Substitutions in a nanobody against 6-carboxy-5,6,7,8-tetrahydropterin synthase

The target is 6-carboxy-5,6,7,8-tetrahydropterin synthase from the Terrabacteria group.

Target sequence: MSRYRLTVRRHFSAAHHLRNYDGKCAHLHGHNYKIEITVTGDELDDCGMLMDFGQLKQICDQVLDQYDHAYLNDLPEFVNINATSENIAACIFRQIACALPDDGVHLDQVKLYETDDSAVTYRED

Starting nanobody, numbered sequentially along the chain: QVQLVESGGGLVQAGDSLTLSCAASGRTSLILIMGWFRQHPGKEREFVASINWFIDIAYYADSVKGRFTISRDDVKNMVYLQMNSLKPEDTAVYYCAALVLIPTETGVYKEWYWGQGTQVTVSS

Modelled complex:
């Protein structure tokens, strides 16, 4: 288990509809998503930080800007796959993980709030 | 920097089965989605099946549901398409495809990479 965990909170707004579904989500609708991104590591830099929070936020925003004010069904990952909160969280996780610097900092989890009362947490072993 | 190589195509008779394989190499950790597309003579490529690389959930075109099954082996970085009950209308060049993440200084982009294709011919 890593010694430190850093969490930043972001948000984005997006629209979508679910295919092959008979509920309300089969119609075009939107959400104001809140998202918590947690990174882990053991080694601090010369300033005593695992990672600069500003840098972490910038990396997250570079990924999240693709989702913000977007129609998710047009994104390449969702052309043939439903943009459920589970699938959105997993895709964001992979993109942030590949954008992190390769210096001992690892993506621990993504927690995506569809509403204030409903969230999905995605992590990988 | 992902390379995809298909294999397993050939000539079969209607009703036969065939398994296509796709080997992925290079920076395979950047693959988000793997899939199969096909191109009939004189037509544009069409979607056949896809699988989320990290969640073992598959999606199929209506024309192949119940007959084709996509699967993966993430240890070998392989994706398979099991094609059962083949029909002459399944005759096409089959392409393996991957949606690949491309990290840059300004963001993470997503791009489809394609194999060279493997011919499947189903005679009546």

Every structure and binding outcome described here is a computational prediction, not a measurement.

1. What does K110T do in the nanobody's CDR3? Prediction: computed binding goes down sharply. Lys110 forms a salt bridge with target Glu77, hydrogen-bonds to Gln66 and lies against Pro76 and Gln95. The variant has no reliable placement on the target, probably because threonine lacks lysine's reach and charge. The starting design remains the incumbent, the best so far.

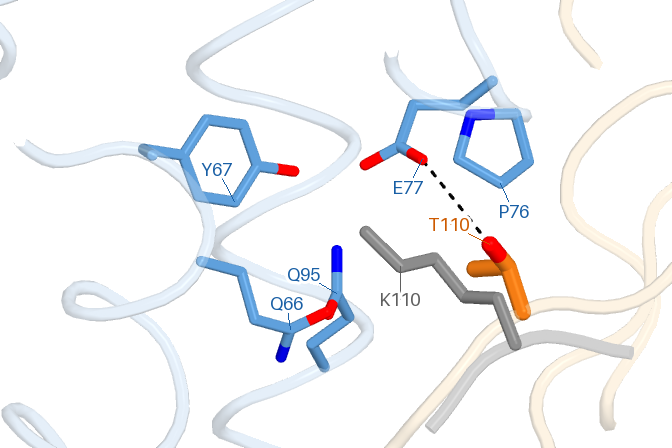
K110T near target Gln66, Pro76, Glu77 and Gln95, with the old side chain gray, the new one orange and target residues blue. Throughout, dashed lines are the polar contacts of just the one model drawn; the text follows the consensus of the predictions, so the two can differ.

2. How does T106D + K110T compare? Prediction: it underperforms badly in silico. Thr106 in CDR3 only grazes target Gln62, and no dependable complex emerges with aspartate there. Since K110T alone causes a large drop, the aspartate's own effect is unclear.

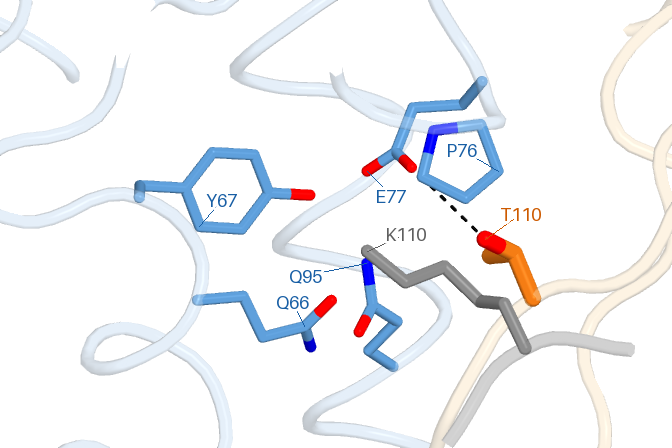
K110T with target Gln66, Pro76, Glu77 and Gln95.

3. What about F54L in CDR2? Prediction: this is a poorer predicted binder. Phe54 rests against Arg94 on a target helix, while leucine touches both Arg94 and Ala90. Binder Ser50 and Asn52 gain hydrogen bonds, but Val108 and Lys110 lose contact with target Gln95. A flat aromatic ring may suit the arginine better than a branched chain does.

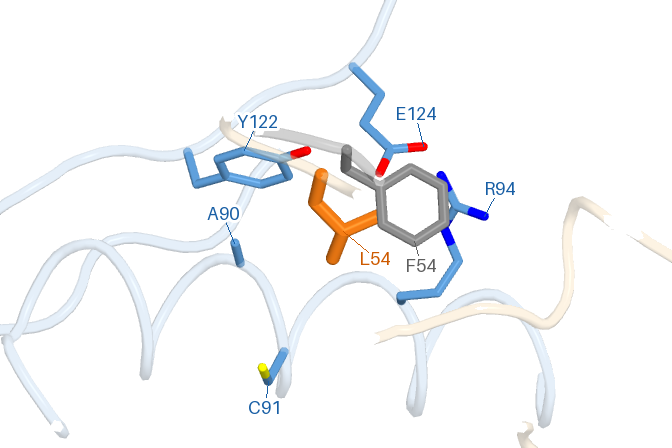
F54L beside target Ala90, Cys91 and Arg94.

4. How does P103I fare in CDR3? Prediction: computed binding falls steeply. Pro103 sits against target Cys98, and the isoleucine variant cannot be placed with confidence. Both residues are nonpolar, so the difference may lie in how proline's ring constrains the loop.

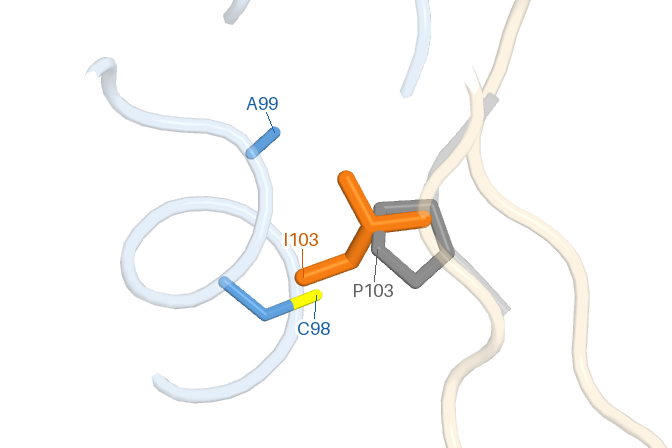
P103I laid onto the earlier design's pose, with target Cys98 and Ala99.

5. What follows from G107A + K110H, both in CDR3? Prediction: the variant is a far poorer predicted binder. Gly107 only brushes target Gln62, whereas Lys110 supplies the salt bridge to Glu77. No convincing binding geometry remains. Histidine, shorter and mostly neutral, is a plausible cause, though the alanine's share is unknown.

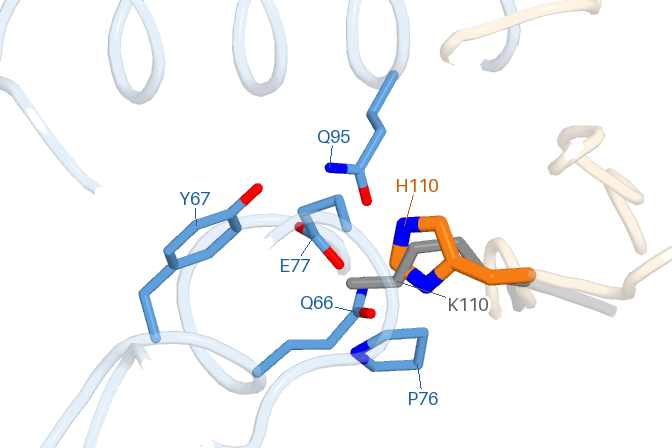
K110H with target Gln66, Pro76, Glu77 and Gln95.

6. What is the effect of L30I + E105S? Prediction: computed binding goes down. Leu30 in CDR1 contacts target Cys98, but isoleucine makes no lasting contact, and binder Val108 loses Cys98 too. In CDR3, Ser105 skims target Gln62 just as glutamate does. Thinner coverage of Cys98 may be responsible, although neither substitution is tested alone.

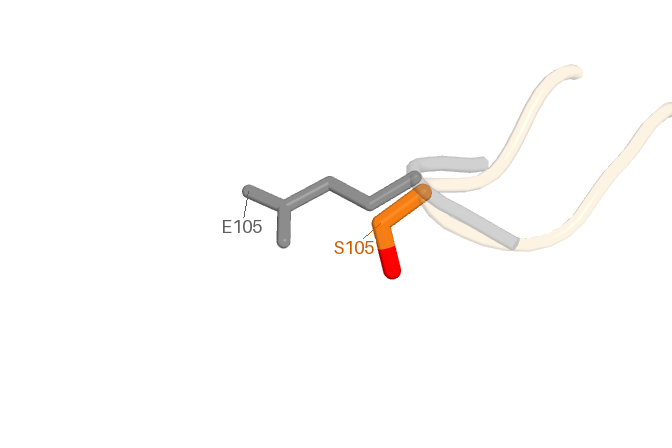
E105S, with no target residue close enough to be drawn.

7. How does E105P + G107K perform in CDR3? Prediction: it outperforms the incumbent in silico. Both original residues hardly reach target Gln62. Now the backbone of Pro105 hydrogen-bonds to Gln62 and Lys107 lies against Gln66 on the same helix, although binder Lys110 loses its contact with Gln95. Proline may steady the loop while lysine adds contact surface, but the credit belongs to the pair. This becomes the incumbent.

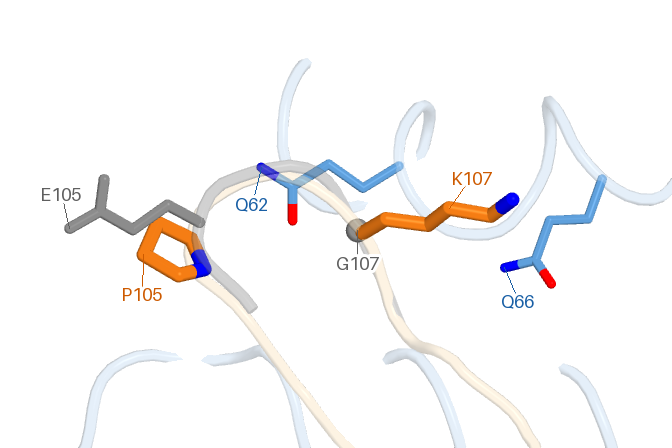
E105P and G107K with target Gln62 and Gln66.

8. On this incumbent, what does P103V + K110T do? Prediction: it underperforms by a wide margin in silico. The substitutions replace both the proline against target Cys98 and the lysine paired with Glu77, and the modelled complex becomes unreliable. Both positions have proved sensitive, so either could contribute.

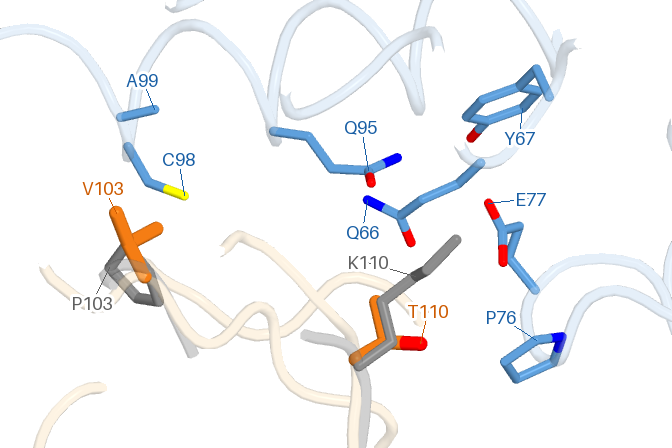
P103V and K110T laid onto the earlier design's pose, with target Gln66, Glu77 and Cys98.

9. What happens with I33W + N52H? Prediction: computed binding drops heavily. Ile33 in CDR1 nestles against Glu77 and Ile81 in a target loop, while Asn52 in CDR2 sits just at the edge of Ile81, Asn87 and Cys91. The variant finds no trustworthy position. The bulky rings may crowd this patch, but their effects cannot be separated.

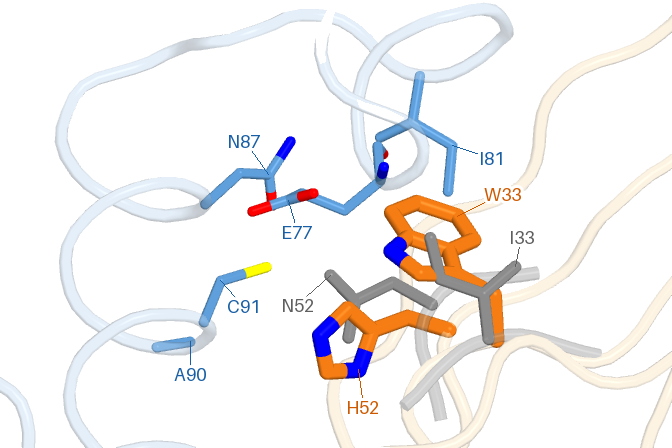
I33W and N52H laid onto the earlier design's pose, with target Glu77, Ile81, Asn87 and Cys91.

10. Where does I102V + K107G in CDR3 lead? Prediction: to a poorer predicted binder. Position 102 has no stable target contact with either residue. Restoring glycine at 107 removes the packing against target Gln66, and binder Pro105 loses its hydrogen bond to Gln62, though Val108 gains contact with Ala99. This suggests that Lys107 helps seat the loop, but I102V could also matter.

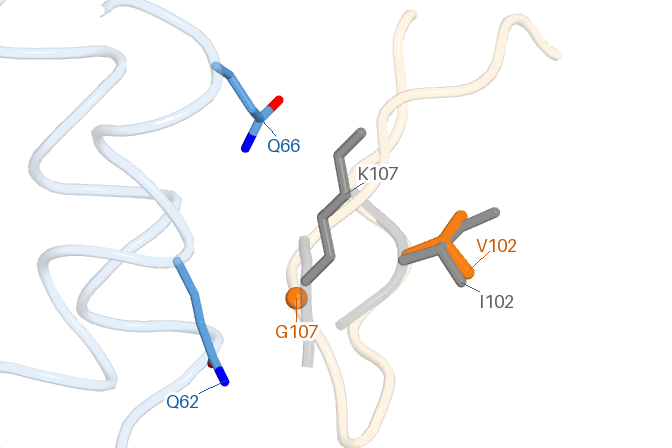
K107G and I102V with target Gln62 and Gln66.

11. How about F54E + V108T? Prediction: the variant strongly underperforms in silico. Phe54 covers target Arg94, while Val108 in CDR3 touches Gln95 and Cys98 and hydrogen-bonds to Gln66 through its backbone. Glutamate could in principle pair with the arginine, yet no credible complex results. Both substitutions make a nonpolar contact residue polar, which may be the cost.

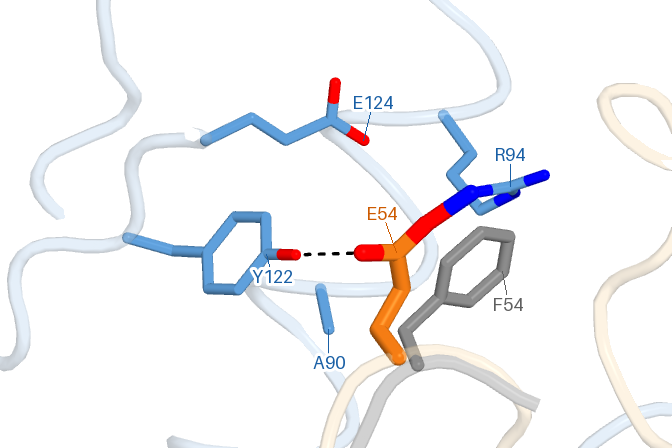
F54E near target Ala90, Arg94 and Tyr122.

12. What does K110L bring? Prediction: a much poorer predicted binder, with an uncertain placement on the target. Leucine offers hydrocarbon surface, as lysine's stem does against target Pro76, but can form neither the Glu77 salt bridge nor the side-chain hydrogen bond to Gln66. The charged tip appears to matter.

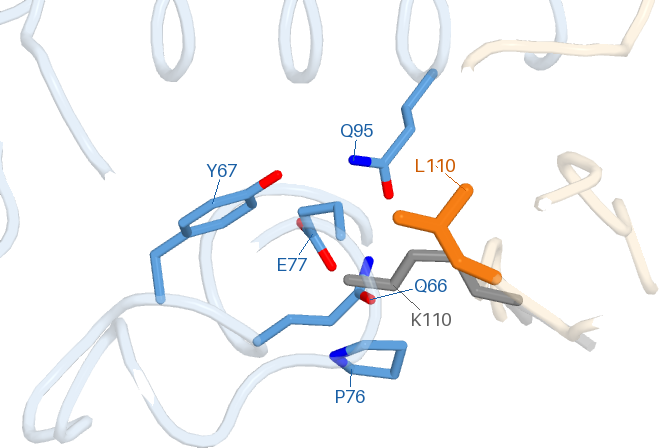
K110L with target Gln66, Pro76 and Glu77.

13. How does L32H + S50D fare? Prediction: computed binding goes far down. Leu32 in CDR1 fits against target Glu77, Cys91 and Arg94, while Ser50 in CDR2 lightly touches Asn80 and Ile81. The variant has no well-defined binding mode. Burying either a polar ring or a negative charge here could be costly.

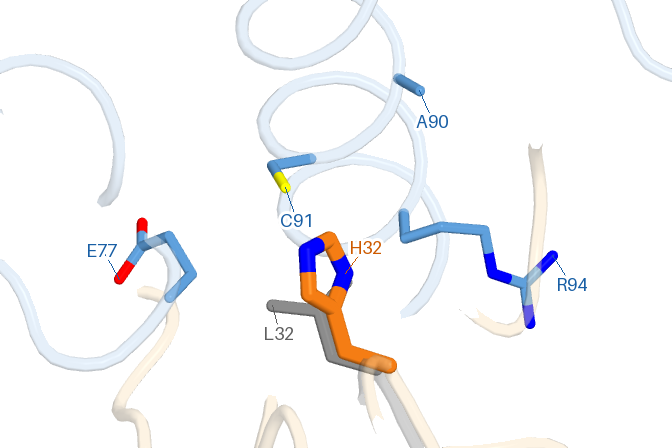
L32H laid onto the earlier design's pose, with target Glu77, Cys91 and Arg94.

14. What does N52I do in CDR2? Prediction: computed binding goes up. Where asparagine makes only glancing contact, isoleucine settles against target Ile81 and Asn87, and binder Phe54 gains contacts with Ala90 and Tyr122. In exchange, binder Ser29 and Tyr59 lose hydrogen bonds to Arg94 and Asn82 respectively, and Ile55 leaves Asn87. Snug nonpolar packing seems to outweigh those losses. This is the new incumbent.

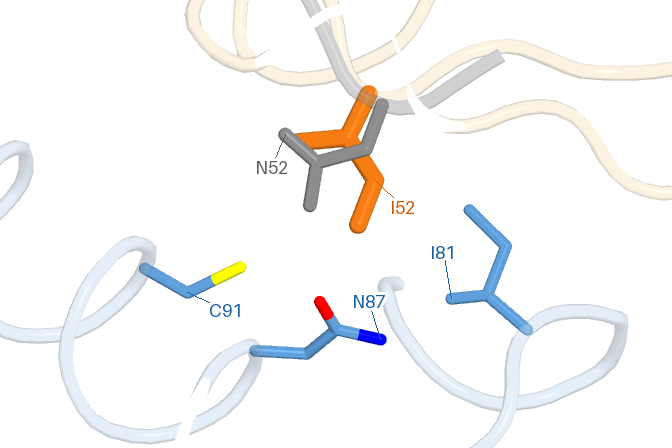
N52I with target Ile81, Asn87 and Cys91.

15. What does K110T do with Ile52 in place? Prediction: it underperforms the incumbent in silico. This time the nanobody keeps a modelled position, but Thr110 merely brushes target Pro76. The Glu77 salt bridge, the Gln66 hydrogen bond and the Gln95 contact are gone. The substitutions adopted so far may soften the loss, yet lysine is still preferred.

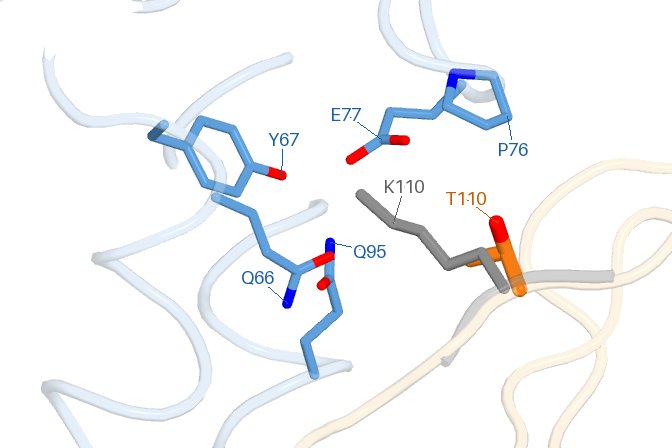
K110T with target Gln66, Pro76, Glu77 and Gln95.

16. How does Y59L compare in CDR2? Prediction: it is a poorer predicted binder. Tyr59 leans on target Ile81 and hydrogen-bonds to Asn87. Leucine keeps Ile81 and adds Asn80, but loses the hydrogen bond. Elsewhere, binder Leu32 gains contact with Glu77 and Ser50 bonds to Asn80's backbone, while Ile55 loses Ala90. Tyrosine's combination of ring and hydroxyl probably suits this partly polar patch better.

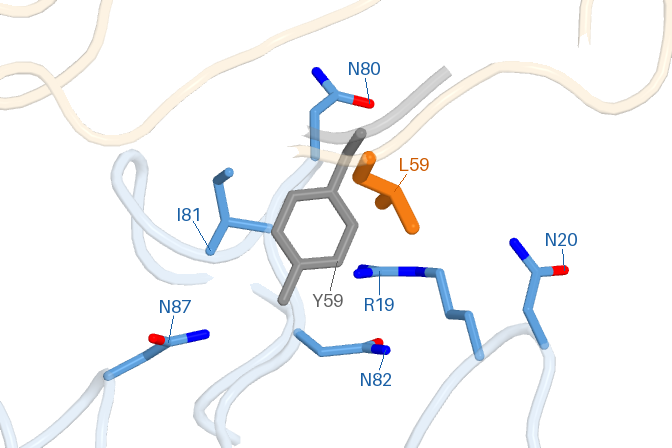
Y59L near target Asn80, Ile81, Asn82 and Asn87.

The best design overall is variant 14, carrying N52I + E105P + G107K. It is a better predicted binder than the start, and its interface is modelled with confidence.

Final sequence: QVQLVESGGGLVQAGDSLTLSCAASGRTSLILIMGWFRQHPGKEREFVASIIWFIDIAYYADSVKGRFTISRDDVKNMVYLQMNSLKPEDTAVYYCAALVLIPTPTKVYKEWYWGQGTQVTVSS

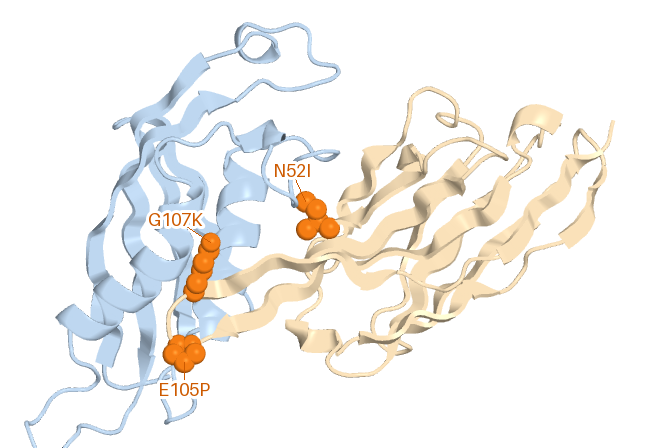
The whole final complex, with the target pale blue, the nanobody pale orange and side chains that differ from the start as orange spheres.

What does this target want from a binder? Most consistently, the predictions favor a long, positively charged side chain at binder position 110, where lysine reaches target Glu77 and Gln66. They also favor nonpolar coverage of the target helix spanning Ala90 to Cys98, supplied by Leu30, Leu32, Phe54, Leu101, Pro103 and Val108. Around target Ile81 and Asn87, they favor branched nonpolar residues at 33 and 52 and a hydrogen-bonding aromatic at 59. Against target Gln62 and Gln66, they favor Pro105 and Lys107 together.

The predictions argue against shortening or neutralizing Lys110, and against trading Pro103, Phe54 or Tyr59 for branched aliphatic residues. With less certainty, since these substitutions come only in pairs, they also disfavor bulky rings at 33 and 52, an acid at 50, and polar residues at 32, 54 and 108.